# Mutating a nanobody against a Paracoccus DUF6180 family protein

The target, a DUF6180 family protein from Paracoccus: MRSSLGIPFNVPARNGAFPPMRSGSGGLILWSYLRSDSMTAFGTHGELSMTRFTLLLSAAGLCGLSLPAFAQNADFSLTYHVERTPAAQLSIETCGDVVAQMAQQAGLRADTQSHPGQLVTVIGGDEGNGAFIAQCIAVEGTTVSVVQGIDYRQQKGSLGNFADQAFAAVKAAVN

The starting nanobody, numbered sequentially along its chain: EVQLVESGGGVVQPGGSLRLSCVASRIISDLSLIAWYRQTPGNQRDWLATISGQGNAFYADSVKGRFTVSRDNAKNTVYLQMNSLRPEDTALYYCRDAENDYWGQGTLVTVSS

Computed backbone of the complex, before any changes:
């Protein structure tokens, strides 16, 4: 199992699989967003611009429609699914193969790591925009299916949608 | 409520082909996942293939390259094209609306040498 954790990947997981938020410098977007919206708020209470964003919105009216958008530009959005299925009804190999087929059809790069009878992991993503991971885990006659997608610096997007679609496809392959 | 009716089963020689149909009583929208299964006596149903409303298809290893699933939304129909049939493909074949867990009655395929 552990060997799969260090496998290099030329998708986001390898690029840094991290730190989207804390790179909160991704705050780059937050920075420019804050500066453009809170130009006035700045000189007053700097870091309070986020909390005062609502006040500026009610006062300015002009950007009144953007406040929700600001809240919508979180550092990342994580979509996840977890399910338990009797191994006789869904093998870890089928679980992983379905996700890999989904990734191929979605045009996502993906790498599959297999430890027979124990774990199949599928990792991939959309260069610079997000990543996904699926882990199909054998536990005492049960397949645990974990499918996650992360969208960098945006609300749920293509990787979260992929996680939903891939998980639905895994469920549709259950005997 | 959705009713699914399979048809197209029959007797075929090894190496032959059959095309199964699954007709739905209501529009099978782009939100529906339609799957094909088969079952032999004394065994659980085995998943074979699934197709999404958008036409994306996924296959079990046992049938990749031999079976193809497709859909015709205008006819509310999903097809399973089975090529290079083998005696071990003899089974009762079902389609399933996997999202709503509705099953058809099944159509029998016999591959006899």
């Amino acid at each position: 199992m552990r060997s799969s954790l260090g496998i290099p990947f030329n998708v986001p997981a390898r690029n840094g699989a991290f730190p989207p938020m804390r790179s909160g410098s991704g705050g780059l977007i937050l920075w420019s967003y804050l500066r453009s919206d809170s130009m006035t708020a700045f000189g007053t209470h700097g870091e309070l611009s986020m909390t005062r964003f609502t006040l500026l919105l009610s006062a300015a009216g002009l950007c009144g429609l953007s406040l929700p958008a600001f809240a919508q530009n979180a550092d990342f959005s994580l979509t996840y699914h977890v399910e338990r299925t009797p191994a006789a009804q869904l093998s870890i190999e089928t679980c992983g193969d379905v996700v890999a087929q989904m990734a191929q059809q979605a045009g996502l790069r993906a790498d599959t790591q297999s430890h027979p009878g124990q774990l199949v992991t599928v990792i991939g993503g959309d260069e610079g925009n997000g990543a996904f991971i699926a882990q199909c885990i054998a536990v005492e006659g049960t397949t645990v299916s974990v499918v996650q997608g992360i969208d960098y610096r945006q609300q749920k997007g293509s990787l979260g949608n992929f996680a939903d679609q891939a998980f639905a496809a895994v469920k549709a392959a259950v005997n | 409520e959705v009713q699914l009716v399979e048809s197209g089963g029959g007797v075929v020689q090894p190496g032959g082909s059959l095309r199964l149909s699954c007709v739905a009583s209501r529009i099978i929208s782009d939100l529906s996942l339609i799957a094909w299964y088969r079952q032999t006596p004394g065994n659980q149903r085995d998943w074979l293939a699934t197709i999404s409303g958008q036409g994306n298809a996924f296959y079990a290893d046992s049938v990749k390259g031999r079976f193809t699933v497709s859909r015709d939304n205008a006819k509310n129909t999903v097809y399973l094209q089975m090529n290079s049939l083998r005696p071990e493909d003899t089974a009762l074949y079902y389609c399933r609306d996997a999202e709503n867990d509705y099953w058809g009655q099944g159509t029998l395929v016999t591959v006899s040498s």

All structures here were computed, so each effect on binding is a prediction rather than a measurement.

## The CDR2 backbone

The first mutant changed the binder's Tyr59 to Ser, in CDR2. Predicted binding was far weaker than for the parent, meaning the best design so far. Both residues made a backbone hydrogen bond to the target's Gln101, so the contacts did not explain the loss.

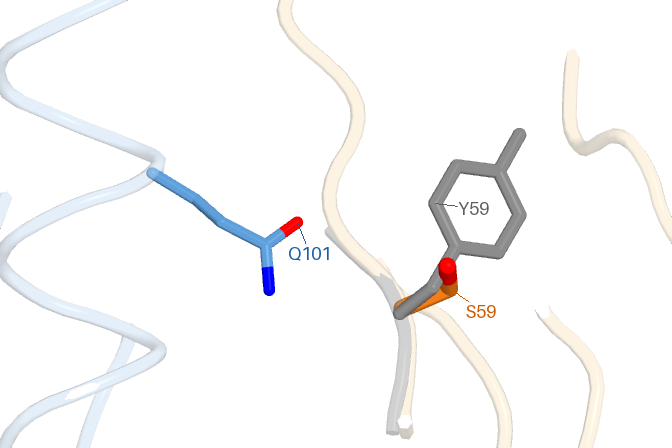
Tyr59 to Ser beside the target's Gln101, with the old side chain in gray, the new one in orange and the target residue in blue. These views use one predicted model apiece and draw its polar contacts as dashes; the text counts only contacts that most of the models share.

In the model, Tyr59 to Leu appeared to leave the nanobody far worse at binding. Where tyrosine had hydrogen-bonded to the target's Gln101, leucine's contacts were unknown, because the mutant could not be placed reliably. Hydrophobic character alone seemed insufficient here, and Tyr59 stayed.

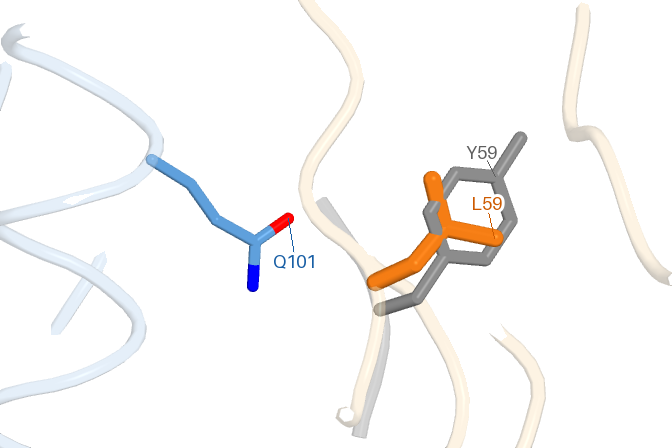
Tyr59 to Leu, with the target's Gln101.

The Ala57 to Lys mutant, also in CDR2, was predicted to bind more avidly than the parent, and it became the new parent. Lysine kept alanine's backbone hydrogen bond to the target's Gln105 and found no new partner. A long, charged side chain may suit these polar surroundings, but the contacts gave no clear cause.

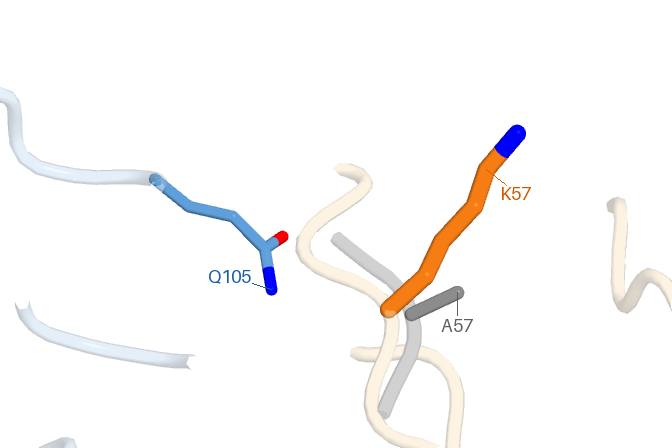
Ala57 to Lys, with the target's Gln105.

## The CDRs against the target's helices

Taken alone, Leu33 to Ile in CDR1 was predicted to make binding far less tight. Leucine had rested against the target's Ala168, whereas the mutant had no dependable binding position and was dropped. Isoleucine branches at the beta carbon, right beside the backbone, and that shape may have fitted poorly.

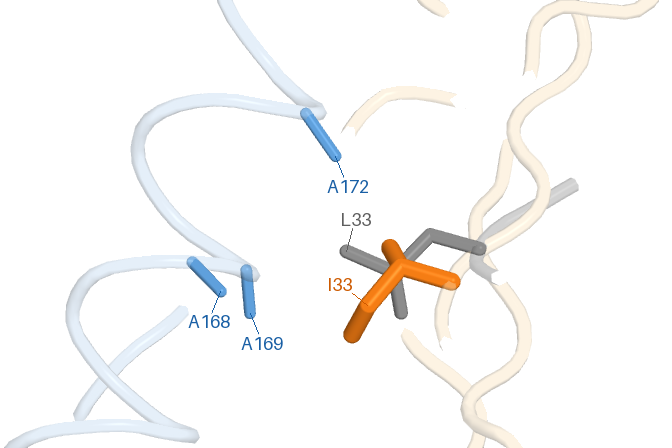
Leu33 to Ile, near the target's Ala168, Ala169 and Ala172.

Relative to the parent, Ala98 to Phe in CDR3 seemed to strongly disfavor the modeled complex. The binder's alanine had touched the target's Ala172, and no convincing arrangement emerged for the mutant. Alanines in contact leave little space between their backbones, so the ring was probably too large. The parent was kept.

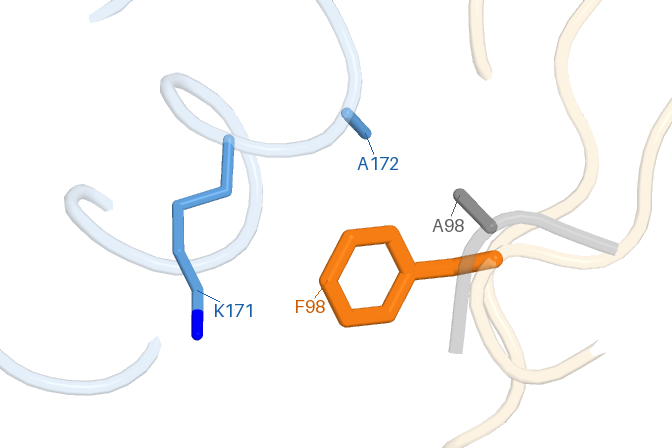
Ala98 to Phe, with the mutant laid onto the parent's pose near the target's Lys171 and Ala172.

Predicted binding after Tyr59 to Phe was about the same, and the parent retained tyrosine. The backbone hydrogen bond to the target's Gln101 persisted. Read alongside serine and leucine, this suggested that the aromatic ring mattered and the hydroxyl was dispensable, perhaps because the ring supported the nanobody's own fold around CDR2.

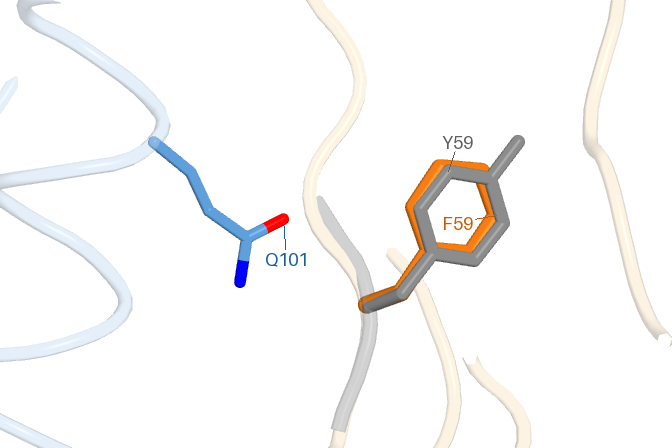
Tyr59 to Phe, with the target's Gln101.

In the model, Arg96 to Ser in CDR3 appeared to make a far poorer binder, and it was discarded. Arginine had only grazed the target's Lys171, Ala172 and Val174. Serine made no lasting contact, and the binder's Tyr37 lost its hydrogen bond to the backbone of target Val174. Arginine may have helped indirectly, by holding neighboring side chains in place.

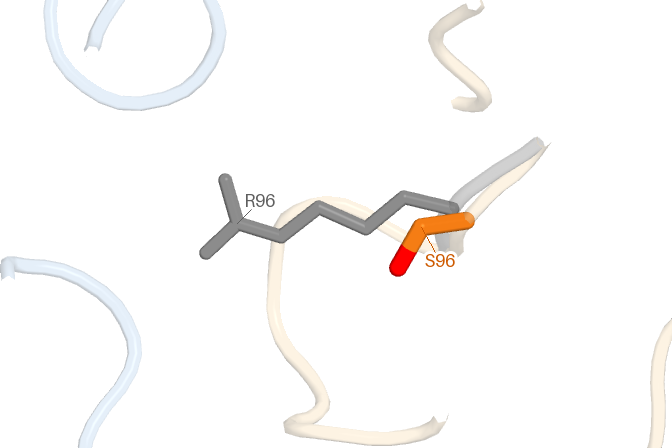
Arg96 to Ser, with the parent laid onto the mutant's pose and no target residue close enough to draw.

The Phe58 to Glu mutant, in CDR2, was expected to bind far less avidly than the parent. Phenylalanine had lain against the target's Gln101, Met102 and Ala169, while the mutant's placement was uncertain. Burying a charge beside methionine and alanine means giving up water with little in return, a plausible reason for the loss. Phe58 was retained.

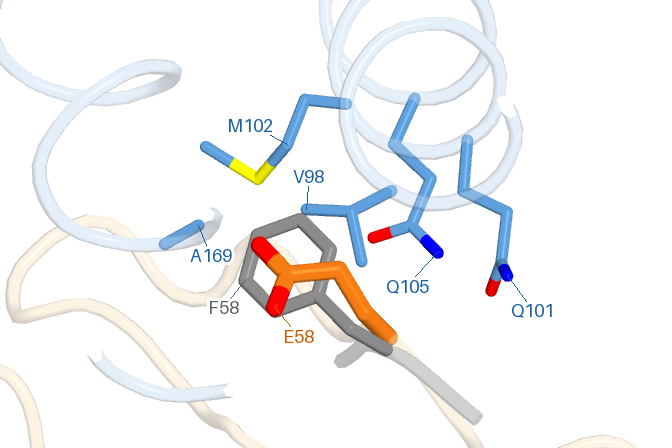
Phe58 to Glu, among the target's Val98, Gln101, Met102, Gln105 and Ala169.

On its own, Leu33 to Thr was predicted to loosen binding greatly, so leucine stayed. Its contact with the target's Ala168 gave way to a complex that could not be modeled with confidence. Threonine is shorter and more polar, and it shares isoleucine's beta branch, which again hinted that this shape suited the site poorly.

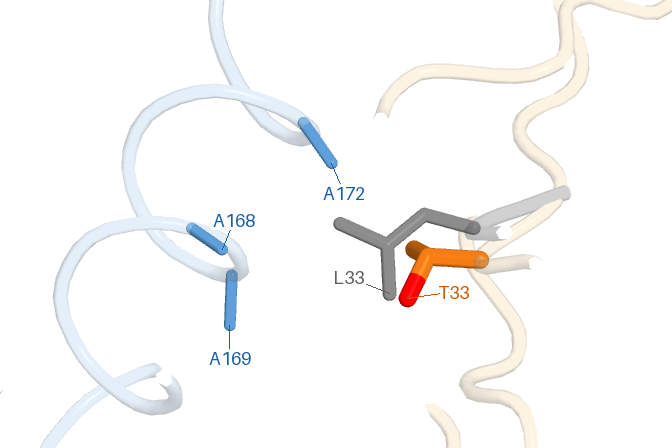
Leu33 to Thr, near the target's Ala168, Ala169 and Ala172.

## CDR2 and CDR3 side chains

The next mutant combined Phe58 to Ile with Ala98 to Val. Relative to the parent, the pair seemed to favor complex formation in the model, and both mutations were carried forward. Ile58 kept phenylalanine's contacts with the target's Gln101 and Met102 but exchanged target Ala169 for target Val98. The binder's own Val98 sat against the target's Ala172, as alanine had.

In the binder's framework, Trp47 gained contact with target Ala172, while Tyr37 lost its hydrogen bond to the backbone of target Val174. That bond had also vanished with Arg96 to Ser, so its loss alone was unlikely to explain that earlier result. Compact hydrophobic side chains may have fitted the helices better, but neither mutation was tested alone, so neither could take the credit.

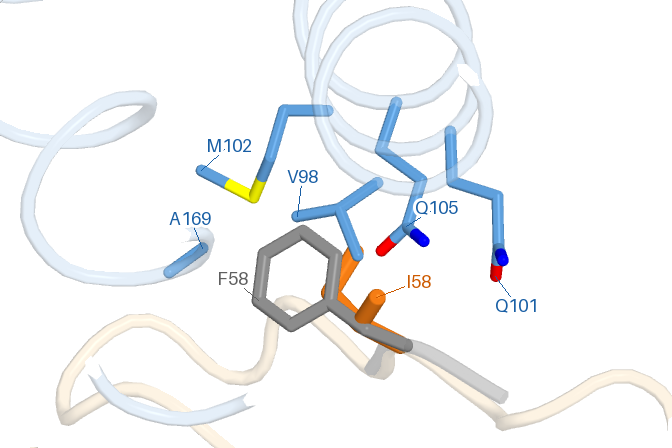
Phe58 to Ile, among the target's Val98, Gln101, Met102, Gln105 and Ala169.

Computed binding after Ile58 to Ser was weaker, and the parent stood. Serine still touched the target's Gln101 and Met102 but no longer reached its Val98. Elsewhere, the binder's Leu33 and Thr50 met target Ala169, and its Asn56 met target Ala106. The binder's Gln44, however, lost its hydrogen bond to the backbone of target Ala88, and its Trp47 left target Thr94. So small a side chain may have let the nanobody shift at the framework's expense.

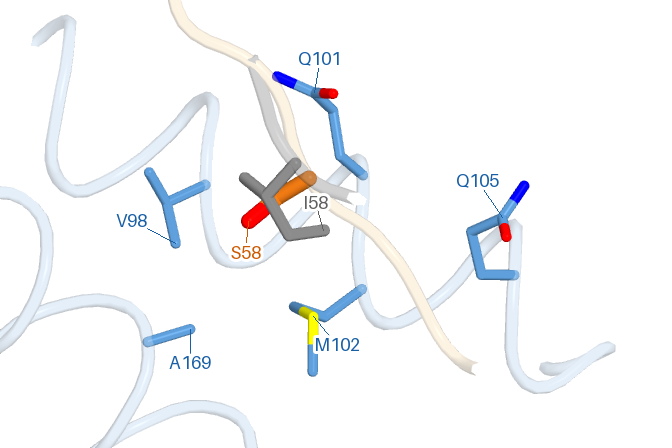
Ile58 to Ser, with the target's Val98, Gln101, Met102, Gln105 and Ala169.

In the model, Lys57 to Thr together with Asn100 to Arg appeared to leave the nanobody worse at binding, and neither was kept. Position 57 lost its backbone hydrogen bond to the target's Gln105, with threonine only brushing that residue and target Gln101. Position 100, in CDR3, had no stable contact before or after. The lost bond was a plausible cause, though the mutations' effects could not be separated.

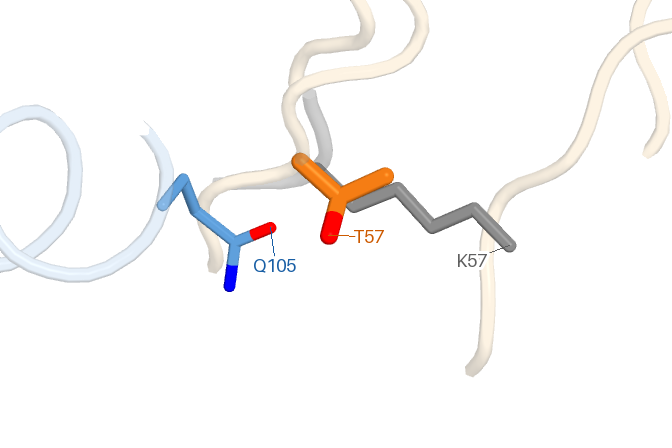
Lys57 to Thr, with the target's Gln105.

The Ile58 to Thr mutant was predicted to bind more avidly than the parent and replaced it. Threonine held on to the target's Gln101 and Met102 while giving up its Val98, and the binder's Thr50 gained contact with target Ala172. Serine had touched the same target residues as threonine yet fared worse than isoleucine. Threonine's extra methyl group may have preserved a snug, beta-branched shape, while its hydroxyl suited the neighboring glutamine.

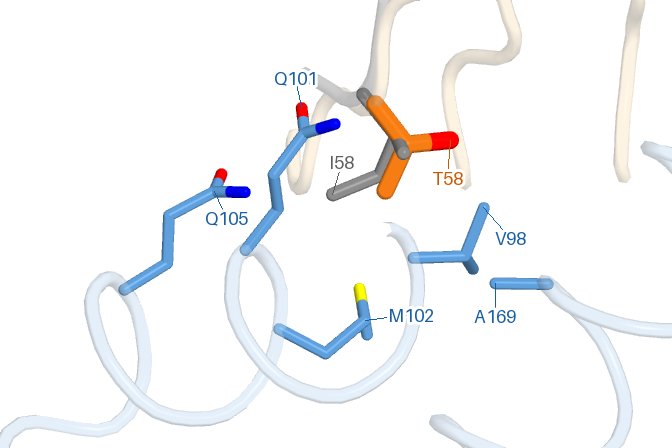
Ile58 to Thr, among the target's Val98, Gln101, Met102, Gln105 and Ala169.

## Facing the target's helix from Gln165 to Ala172

Taken together, Ser52 to Thr and Gly53 to Asp in CDR2 were predicted to leave binding about as tight as the parent's, and they were not adopted. Neither original residue had a steady contact. Thr52 now leaned on the target's Met102, and both new residues hydrogen-bonded to its Gln165. The binder's Gln54 also met that glutamine, and its Thr58 reached target Val98. Exposed hydrogen bonds replace bonds to water, which may explain why the added contacts brought no clear gain.

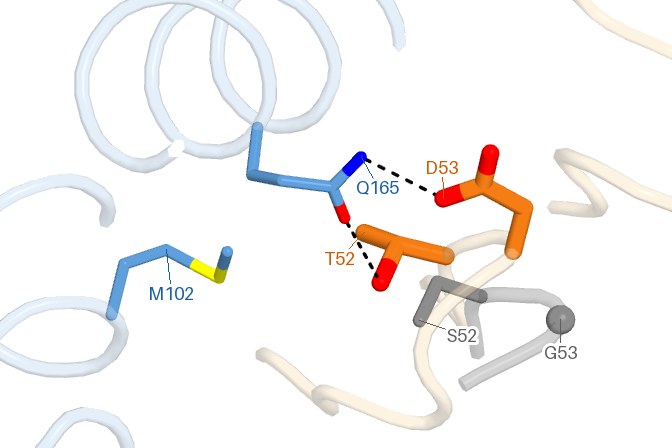
Ser52 to Thr and Gly53 to Asp, with the target's Met102 and Gln165.

Relative to the parent, Gly53 to Asp alone seemed to leave modeled complex formation unaffected, so glycine stayed. Like glycine, this aspartate had no persistent target partner, although the binder's Gln54 gained a hydrogen bond to target Gln165 and its Thr58 touched target Val98. The aspartate's earlier bond had apparently depended on Thr52 beside it.

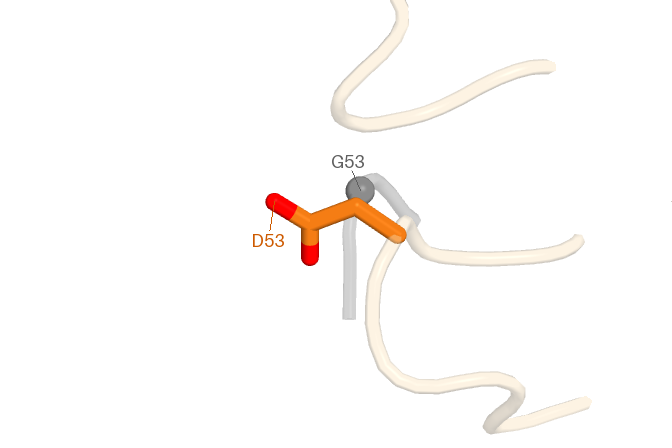
Gly53 to Asp, with no target residue near enough to draw.

Predicted binding after Leu33 to Tyr was weaker, and the mutant was set aside. Tyrosine kept leucine's contact with the target's Ala168, added its Ala169 and hydrogen-bonded to the backbone of its Gln165. The binder's Gln54 also bonded to that glutamine. These gains did not explain the decline, though accommodating the bulky ring may have carried a cost.

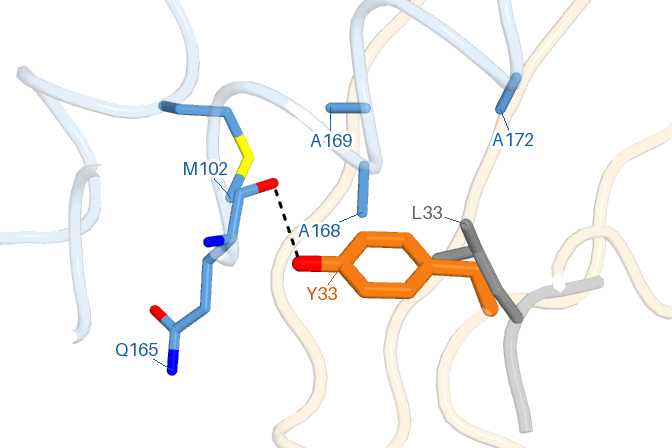
Leu33 to Tyr, near the target's Met102, Gln165, Ala168, Ala169 and Ala172.

In the model, Thr50 to Val in CDR2 appeared to leave the nanobody far worse at binding, so threonine was kept. Valine touched the target's Ala169 as well as the original partner, Ala172. The binder's Leu33, Tyr37 and Thr58 gained contacts with target Ala169, Ala172 and Val98, respectively. Meanwhile, its Trp47 lost target Thr94, and its Lys57 lost the backbone hydrogen bond to target Gln105. Exchanging a hydroxyl for a methyl barely alters size, but it may have drawn the binder toward the alanines and away from other anchors.

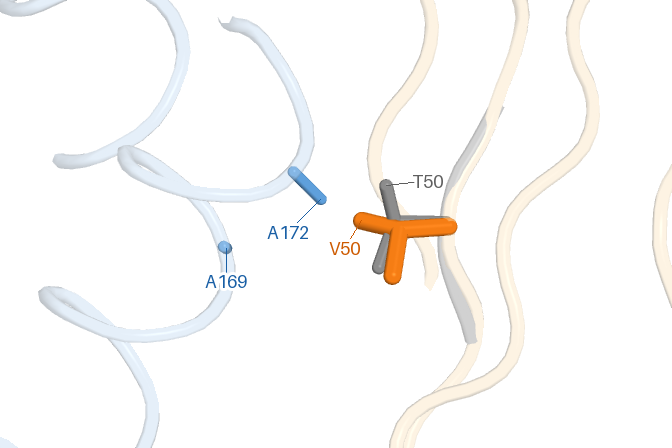
Thr50 to Val, with the parent laid onto the mutant's pose near the target's Ala169 and Ala172.

## The whole interface

The best design differed from the start by Ala57 to Lys, Phe58 to Thr and Ala98 to Val. It was predicted to bind far better than the starting nanobody, with a confidently modeled interface.

Its sequence was: EVQLVESGGGVVQPGGSLRLSCVASRIISDLSLIAWYRQTPGNQRDWLATISGQGNKTYADSVKGRFTVSRDNAKNTVYLQMNSLRPEDTALYYCRDVENDYWGQGTLVTVSS

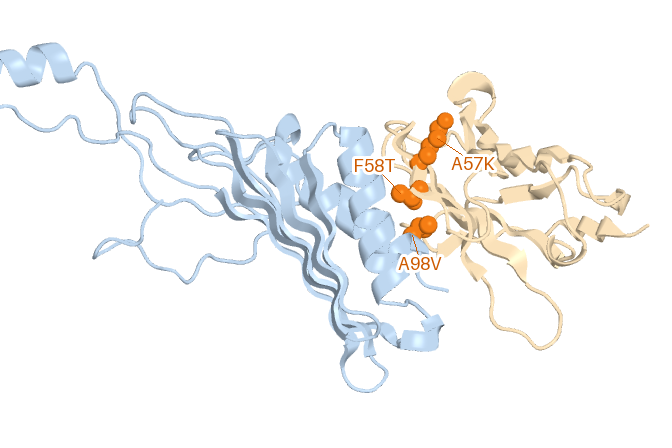
The final complex, with the target in pale blue, the binder in pale orange and the side chains that differ from the start as orange spheres.

The predictions favored a binder whose CDR2 lay along the target's Gln101, Met102 and Gln105, with backbone hydrogen bonds from positions 57 and 59. Among the binder residues tried, they preferred lysine at 57, compact, beta-branched threonine at 58 and an aromatic ring at 59. Against the target's Ala168 and Ala172, they favored modest side chains: leucine at 33, threonine at 50 and valine at 98, the last introduced only as part of a pair. The binder's Arg96 seemed important despite its slight contact.

The framework, which was never mutated, carried much of the remaining interface. Its Trp47 covered the target's Thr94, Val98, Ala172 and Ala173, and its Tyr37 and Gln44 hydrogen-bonded to the target's backbone. Its Lys64 formed a salt bridge with target Asp97, although the binder's Asp61 placed a like charge nearby.

The predictions disfavored glutamate or serine at binder position 58, a large ring at 33 or 98, beta branching at 33, valine at 50 and loss of the ring at 59. Extra contacts around the target's Gln165 brought no predicted gain, so side chains that fitted the existing interface appeared to matter more than extending it.